Nanobody design against an XRE family transcriptional regulator

The target was an XRE family transcriptional regulator. The site lay on a largely helical surface near its N-terminus, including a short loop between helices.

Target sequence: MNKKSKTAEKPDELLSKKRGRRVKIAIGRTGKNQKDFALEVLHTSQQHLSCIVTGKHNLTRDNAERIATAADVRVEWLWCEDDFMTTEEIEETVRKAQEKAEWSAFDFSSKVLAVNYALETATFQKLDFEAGCASVTISSEKRLLLKKEVQDYADYLIRKLIEEALKNGSDREAKE

Starting nanobody (VHH) sequence: EVQLVESGGGLVQAGGSLRLSCVASGIDLSDDLLAWYRQPPGNERDWVATIFEEMIFYADSVKGRFTVSRDNAKNTLYLQMNSLEPEDTATYYCWDFDHDIWGQGTLVTVSS

Predicted complex (target, then binder):
């Protein structure tokens, strides 16, 4: 009888299969065969390990920690809490987001410097926005506040870029 | 029945290249975790490389010199070995994790 067409898999069964797939990947990373891995890492039978890999048996947190250590992977990844298999992947994703954010902050700083130069050297010259700019007189106090607001917005953008990079890294691994 | 058969081994001079093949019969390799191992003369079997889906892992001793690939249409696993060294001399085996089967091996000899 074809049960797949009548019932969806329960969420805990799907999670056990996803964790089992990640266990299979982790074992492949160690270079150990299934028998040796079961005996040496988990102190259990090959049959029990096969049930974990296929999702027929639930992975315990204790066994996940043992596997993570042996395979040099993150236990959070094995547990399906996130999509970063190694600490190096997290570090590289953060580094790339920081580089992108630093370029954005550099560009903002260059534009802020140009605006500040125009404000200091001009007799309150117009700033050309949208459809036609008016000359604006800006006091020293308001210029300092504007500098702070620009810095606060740059910090906000940097945080968003880092968050987006971490999310995209997770989405990319989940799809592959 | 189910078999893995390696081929492509032989004698090659140091610095040379060789391509090994592992052909499966009786099973479909497409979704399996597959690996290459080697056994140097008088030594234990050492892991060489693993392929599963798009993920590939290599032993440190072969990184940058060996490349594993598969052709699902031919049901075949490949190992391209470049810049071979005398210490690569071994019998090379393919292994299927999912079915827990080994091939009979193919001998690679690298002379100096």
């Amino acid at each position: 009888m074809n049960k797949k067409s009548k019932t969806a898999e329960k969420p805990d069964e799907l999670l056990s299969k996803k964790r089992g797939r990640r266990v299979k990947i982790a074992i492949g990373r160690t270079g150990k065969n299934q028998k040796d891995f079961a005996l040496e890492v988990l102190h259990t039978s090959q049959q029990h390990l096969s049930c974990i890999v296929t999702g027929k048996h639930n992975l315990t947190r204790d066994n996940a920690e043992r596997i993570a250590t042996a395979a040099d992977v993150r236990v959070e990844w094995l547990w399906c809490e996130d999509d970063f298999m190694t600490t190096e992947e997290i570090e590289e994703t953060v580094r790339k987001a920081q580089e992108k954010a630093e370029w954005s902050a550099f560009d903002f700083s260059s534009k802020v410097l140009a605006v500040n130069y125009a404000l200091e050297t001009a007799t309150f010259q117009k700033l050309d926005f949208e459809a036609g700019c008016a000359s604006v007189t800006i006091s020293s106090e308001k210029r300092l506040l504007l500098k702070k607001e620009v810095q606060d917005y740059a910090d906000y953008l940097i945080r968003k870029l880092i968050e987006e990079a971490l999310k995209n890294g997770s989405d990319r691994e989940a799809k592959e | 029945e189910v078999q893995l058969v390696e081929s492509g081994g032989g004698l090659v001079q140091a610095g040379g290249s060789l391509r090994l093949s592992c052909v499966a019969s009786g099973i479909d390799l497409s979704d399996d975790l597959l690996a290459w191992y080697r056994q140097p003369p008088g030594n234990e079997r050492d892991w060489v490389a693993t392929i599963f889906e798009e993920m590939i892992f290599y032993a440190d001793s072969v990184k940058g010199r060996f490349t594993v690939s598969r052709d699902n249409a031919k049901n075949t696993l490949y190992l391209q070995m470049n810049s071979l060294e005398p210490e690569d001399t071994a019998t090379y085996y393919c292994w299927d994790f999912d079915h827990d089967i080994w091939g009979q091996g193919t001998l690679v000899t690298v002379s100096s």

All structures and binding outcomes here were computed predictions, not measurements. Numbering is sequential along each chain.

In the starting model, the binder's CDR2 lay against target Arg21, Lys24, Ile25, Gly28 and Arg29. Framework Tyr37 and Trp47 met target Gly31, while CDR3 reached across to target Lys24, Asn33 and Gln34. Each design was made from the best one so far, called the template.

Design 1. Leu33 in the binder's CDR1 was mutated to Tyr. The predicted verdict was a greatly impaired binder. Leucine had rested against target Lys24, whereas the variant could not be placed with confidence. A large aromatic ring may not have fitted the space that leucine occupied.

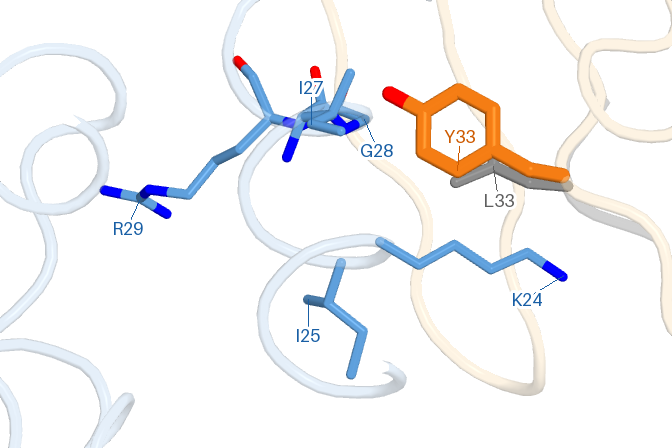
Leu33 to Tyr is overlaid on the template's pose near target Lys24, Ile25 and Gly28, with the old side chain gray, the new one orange and target residues blue. Dashes in these pictures mark polar contacts in a single prediction; the text goes by what most predictions agree on, which may be fewer bonds.

Design 2. For Thr50 to Tyr and Phe57 to Trp in CDR2, with Phe97 to Tyr in CDR3, the model indicated much weaker binding. Thr50 had hydrogen-bonded to the backbone of target Gly28, Phe57 had covered target Ile25, Gly28 and Arg29, and Phe97 had touched target Lys24, Ile27, Gln34 and Val53. No reliable pose emerged. The larger side chains may have crowded the interface, but none could be blamed individually.

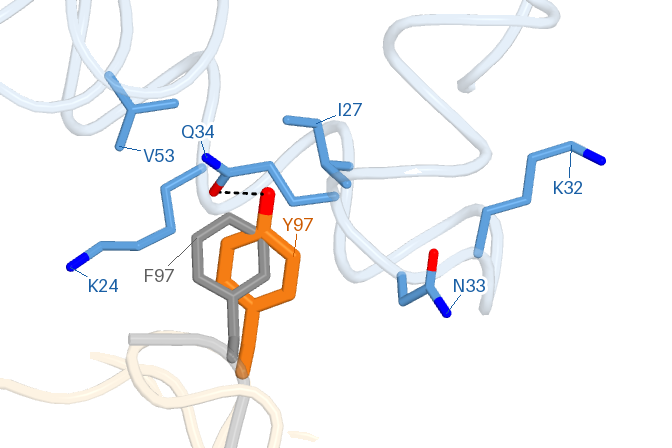
Phe97 to Tyr is shown among target Lys24, Ile27, Gln34 and Val53.

Design 3. Met55 to Asp in CDR2 was flagged as a large predicted affinity gain. Methionine had leaned on target Ile25, while aspartate formed a salt bridge with target Arg21. Binder Tyr37 gained a hydrogen bond to the backbone of target Arg29, and binder Phe52 a backbone hydrogen bond with target Arg21, although binder Phe97 lost its own with target Gln34. Pairing with the positive arginine probably drove the gain. This design became the template.

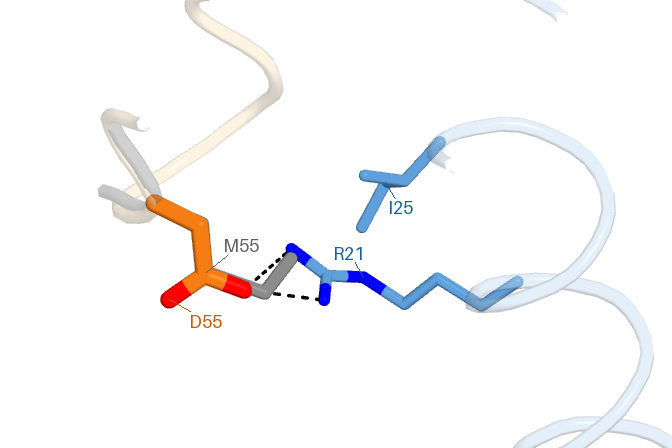
Met55 to Asp is shown in the new pose beside target Arg21 and Ile25.

Design 4. Relative to the template, Asp55 to Ile and Phe57 to Asp in CDR2, plus Trp95 to Thr in CDR3, were predicted to strongly disfavor complex formation. The replaced residues had supplied the salt bridge to target Arg21, packing against target Ile25 and Met85, and cover over target Gly28, Gly31 and Lys32, respectively. The variant's placement was uncertain, and any of the mutations could have contributed.

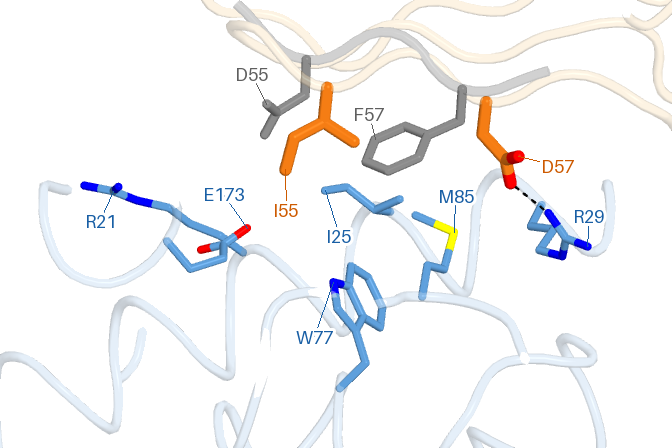
Phe57 to Asp and Asp55 to Ile are shown with target Arg21, Ile25, Arg29 and Met85.

Design 5. Ala35 to Ile in CDR1 was combined with Thr50 to Tyr and Asp55 to Tyr in CDR2. The computed verdict was a much poorer binder. Ile35 reached target Gly28, where alanine had made no lasting contact. Thr50 had only grazed that glycine, while Tyr50 spread over target Ile25, Gly28 and Arg29. Tyr55 traded the salt bridge for packing against target Ile25, and binder Tyr37 lost its hydrogen bond to target Arg29. The added packing apparently did not repay these losses.

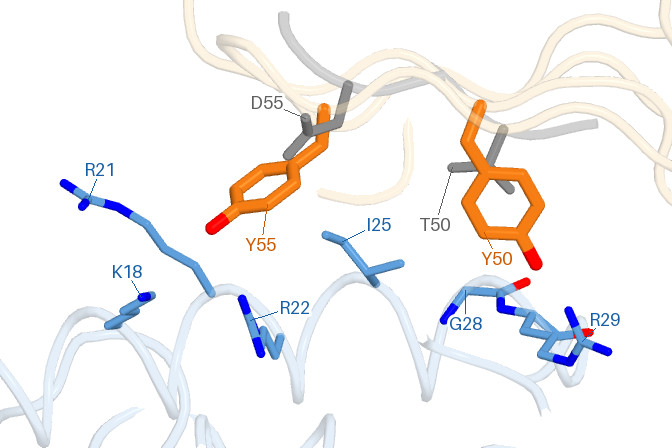
Asp55 to Tyr and Thr50 to Tyr are shown with target Arg21, Ile25, Gly28 and Arg29.

Design 6. For Asp55 to Ile alone, the model indicated weaker binding. Like the original methionine, isoleucine settled against target Ile25 and offered no charge to target Arg21. Binder Tyr37 also lost hydrogen bonds to the target backbone at Gly28 and Arg29, though binder Thr50 regained one. This suggested that the salt bridge was worth more than hydrophobic contact here.

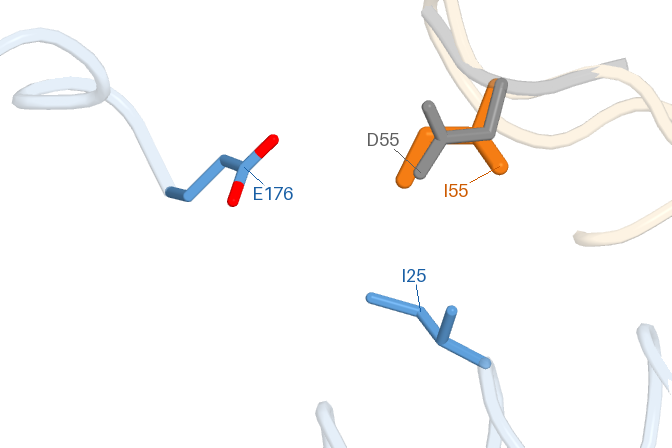
Asp55 to Ile is shown in the new pose with target Ile25 and Glu176.

Design 7. Leu33 to Ile in CDR1, with Phe97 to Tyr and Asp100 to Trp in CDR3, was flagged as a large predicted affinity loss. In the template, Leu33 had touched target Lys24 and Ile25, Phe97 had lain against target Lys24, Ile27 and Gln34, and Asp100 had hydrogen-bonded to target Asn33. The model found no dependable arrangement for the variant. Tyr97 had also appeared in design 2, but neither design isolated it.

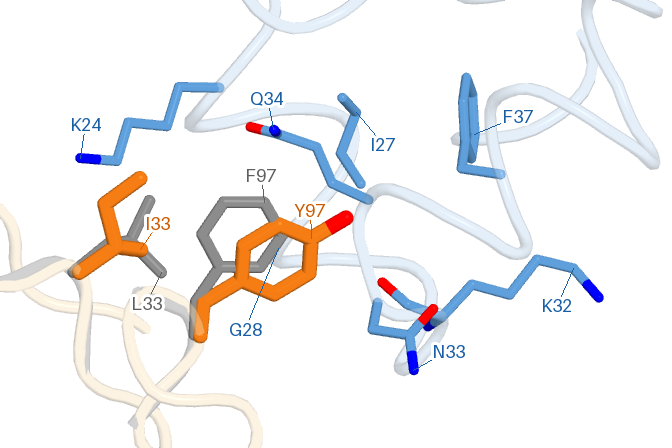
Phe97 to Tyr and Leu33 to Ile are overlaid on the template's pose near target Lys24, Ile27 and Gln34.

Design 8. Against the template, Trp95 to Ser in CDR3 was expected to make complex formation far less favorable. The indole had covered target Gly28, Gly31 and Lys32, whereas serine held no consistent contact. The pose shifted, and binder Tyr37 lost its hydrogen bonds to target Gly28 and Arg29. Glycines leave the backbone exposed, and a broad ring probably covered that surface in a way a small polar side chain could not.

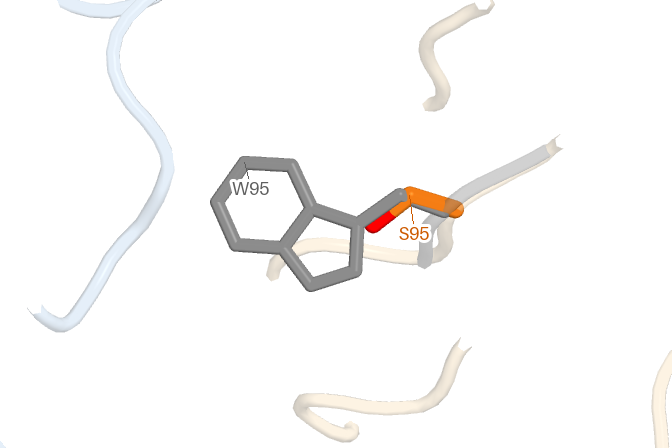
Trp95 to Ser is shown in the new pose, with no target residue close enough to be drawn.

Design 9. Asp55 in CDR2 was mutated to Leu. The predicted verdict was an impaired binder. Leucine lay against target Ile25, and both the salt bridge and binder Phe52's backbone hydrogen bond to target Arg21 disappeared. Methionine, isoleucine and leucine had now all fared worse than aspartate, which pointed to charge mattering more than hydrophobic shape.

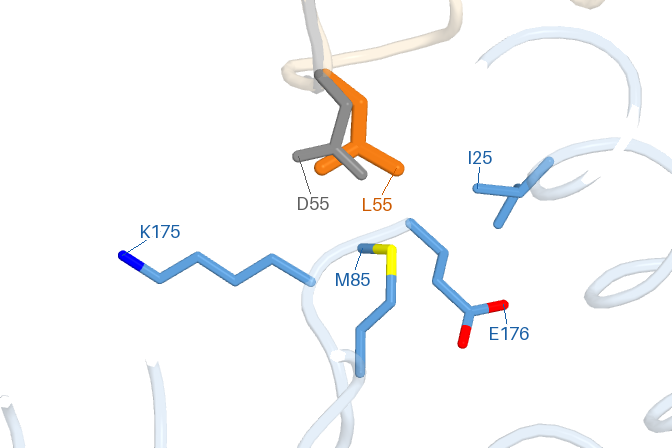
Asp55 to Leu is shown in the new pose with target Ile25 and Met85.

Design 10. For Leu33 to Lys, Asp55 to Leu and Asp98 to Glu, spread across the CDRs, modelled binding was much weaker. Leu33 had packed against target Lys24 and Ile25, while Asp55 and Asp98 had formed salt bridges with target Arg21 and Lys24, respectively. No trustworthy pose remained. Leu55 was already unfavorable alone, and Lys33 may have added repulsion from target Lys24. The effect of Glu98 could not be separated.

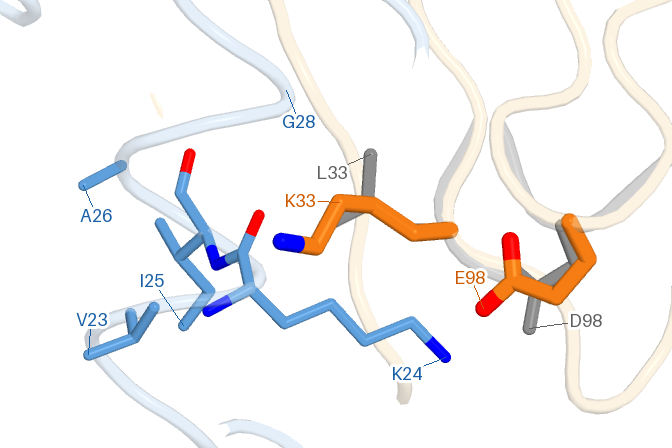
Leu33 to Lys and Asp98 to Glu are overlaid on the template's pose near target Lys24 and Ile25.

Design 11. Phe52 to His in CDR2 was flagged for a large drop in computed affinity. Histidine still touched target Lys24 and Ile25, but lost phenylalanine's packing and backbone hydrogen bond with target Arg21. The smaller, more polar ring was probably a poorer match for the isoleucine and the aliphatic stems of the two basic residues.

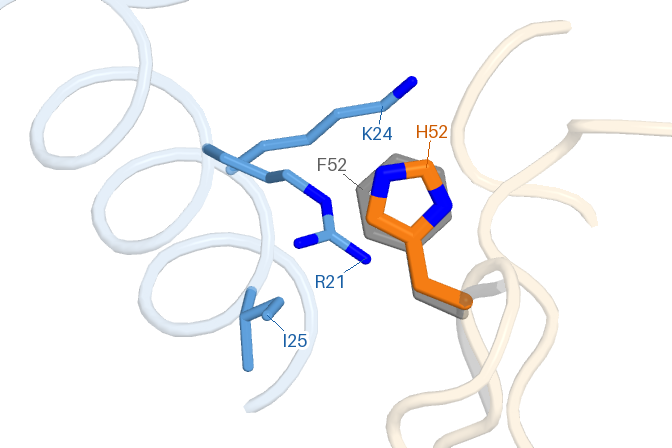
Phe52 to His is shown against target Arg21, Lys24 and Ile25.

Design 12. Relative to the template, Phe52 to Tyr, Ile56 to Glu and Phe57 to Pro, all in CDR2, were predicted to favor complex formation. Tyr52 kept the packing against target Arg21, Lys24 and Ile25, though not the backbone hydrogen bond. Position 56 made no stable contact before or after, and Pro57 retained target Met85 while giving up target Ile25. Binder Asp55 now touched that isoleucine, and binder Phe97 added target Gly28 and Asn33. The loops may have seated better, but no single mutation could be credited. All were carried forward with Asp55 as the new template.

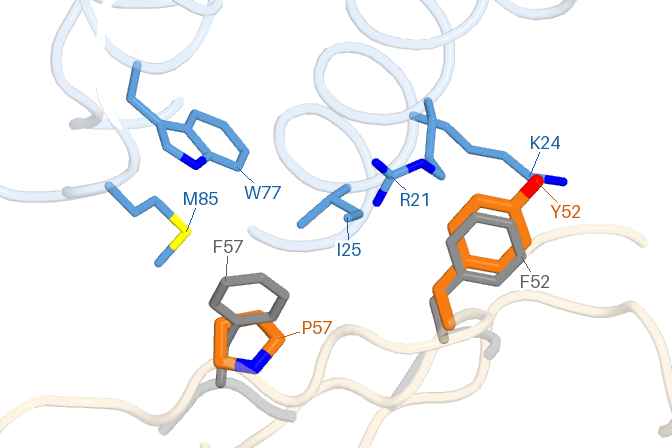
Phe52 to Tyr and Phe57 to Pro are shown with target Arg21, Lys24, Ile25 and Met85.

Design 13. The binder received Leu33 to Ser, Asp55 to Glu and Asp100 to Leu. The modelled verdict was a far weaker binder. Leu33 had contacted target Lys24 and Ile25, Asp55 target Arg21 and Ile25, and Asp100 target Asn33. The variant could not be positioned reliably. Glutamate preserved the charge, so lost packing at 33 or lost hydrogen bonding at 100 were plausible causes, although the longer acid could not be cleared.

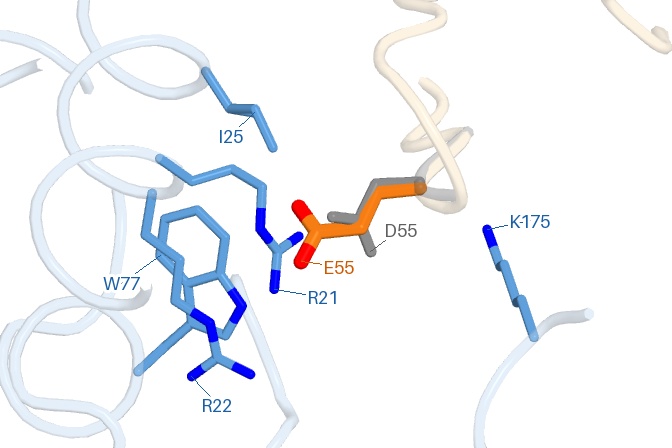
Asp55 to Glu is overlaid on the template's pose near target Arg21, Arg22 and Ile25.

Design 14. For Leu33 to Asp in CDR1, the model indicated greatly impaired binding. Aspartate formed a salt bridge with target Lys24 in place of leucine's packing against target Lys24 and Ile25. The pose moved, and binder Tyr37 lost its hydrogen bonds to the target backbone at Gly28, Arg29 and Gly31, finding one at Ile25 instead. The new charge pair apparently could not replace leucine's fit.

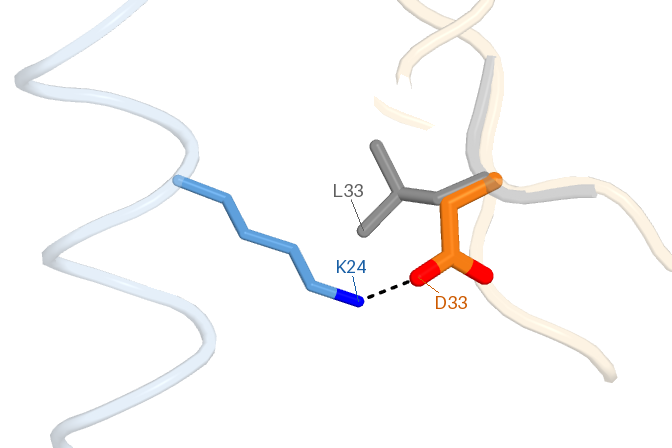
Leu33 to Asp is shown in the new pose beside target Lys24.

Design 15. Tyr52 to Thr in CDR2 was flagged as a large expected affinity loss. The ring had spanned target Arg21, Lys24 and Ile25, and without it the model reached no convincing pose. Threonine was probably too small to cover this patch, consistent with the histidine result.

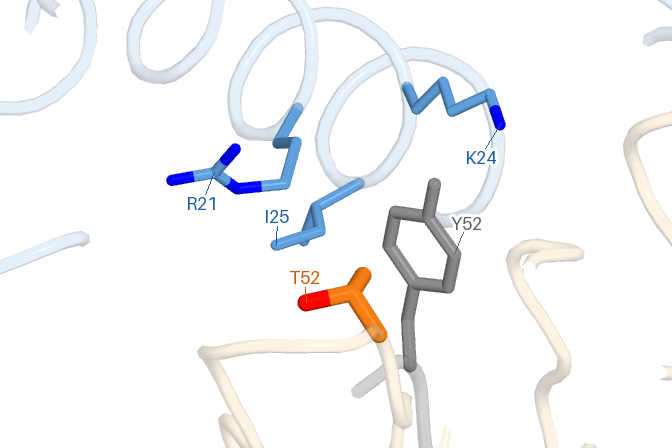
Tyr52 to Thr is shown with target Arg21, Lys24 and Ile25.

The best overall was design 12, carrying Phe52 to Tyr, Met55 to Asp, Ile56 to Glu and Phe57 to Pro. Its predicted binding was far better than that of the starting nanobody, with moderate confidence in the interface.

Final sequence: EVQLVESGGGLVQAGGSLRLSCVASGIDLSDDLLAWYRQPPGNERDWVATIYEEDEPYADSVKGRFTVSRDNAKNTLYLQMNSLEPEDTATYYCWDFDHDIWGQGTLVTVSS

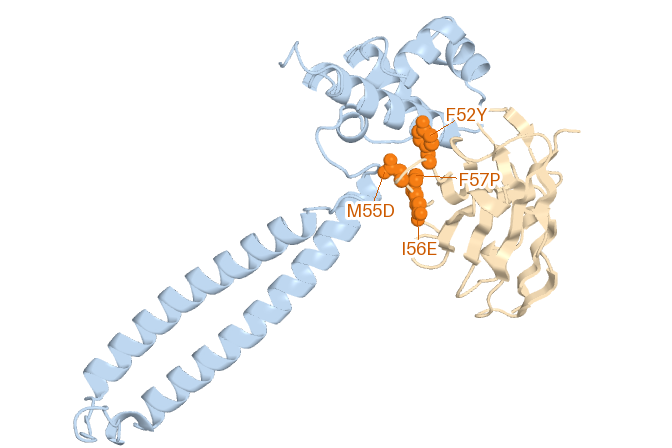
The final complex is shown with the target pale blue, the binder pale orange and the side chains that differ from the start as orange spheres.

The predictions favored a binder that met target Arg21 with negative charge and covered the neighboring helix with well-fitted nonpolar surface. Binder Asp55 was the only isolated gain, and in the final model it joined Glu53 and Glu54 around that arginine. Binder position 52 did best with phenylalanine or tyrosine, position 33 with leucine against target Lys24 and Ile25, and position 95 with tryptophan over target Gly28 and Gly31. Glu56 and Pro57 were favored only as a package with Tyr52.

The modelled interface also relied on binder Tyr37 hydrogen-bonding to the target backbone, Phe97 packing around target Ile27, Asp98 pairing with target Lys24 and Asp100 hydrogen-bonding to target Asn33, although none was tested alone. The predictions argued against hydrophobic residues at binder position 55, smaller polar residues at 52 or 95, and tyrosine or aspartate at 33. Tyrosine at 50 or 97 appeared only in unfavorable combinations, so it remained suspect but unproven.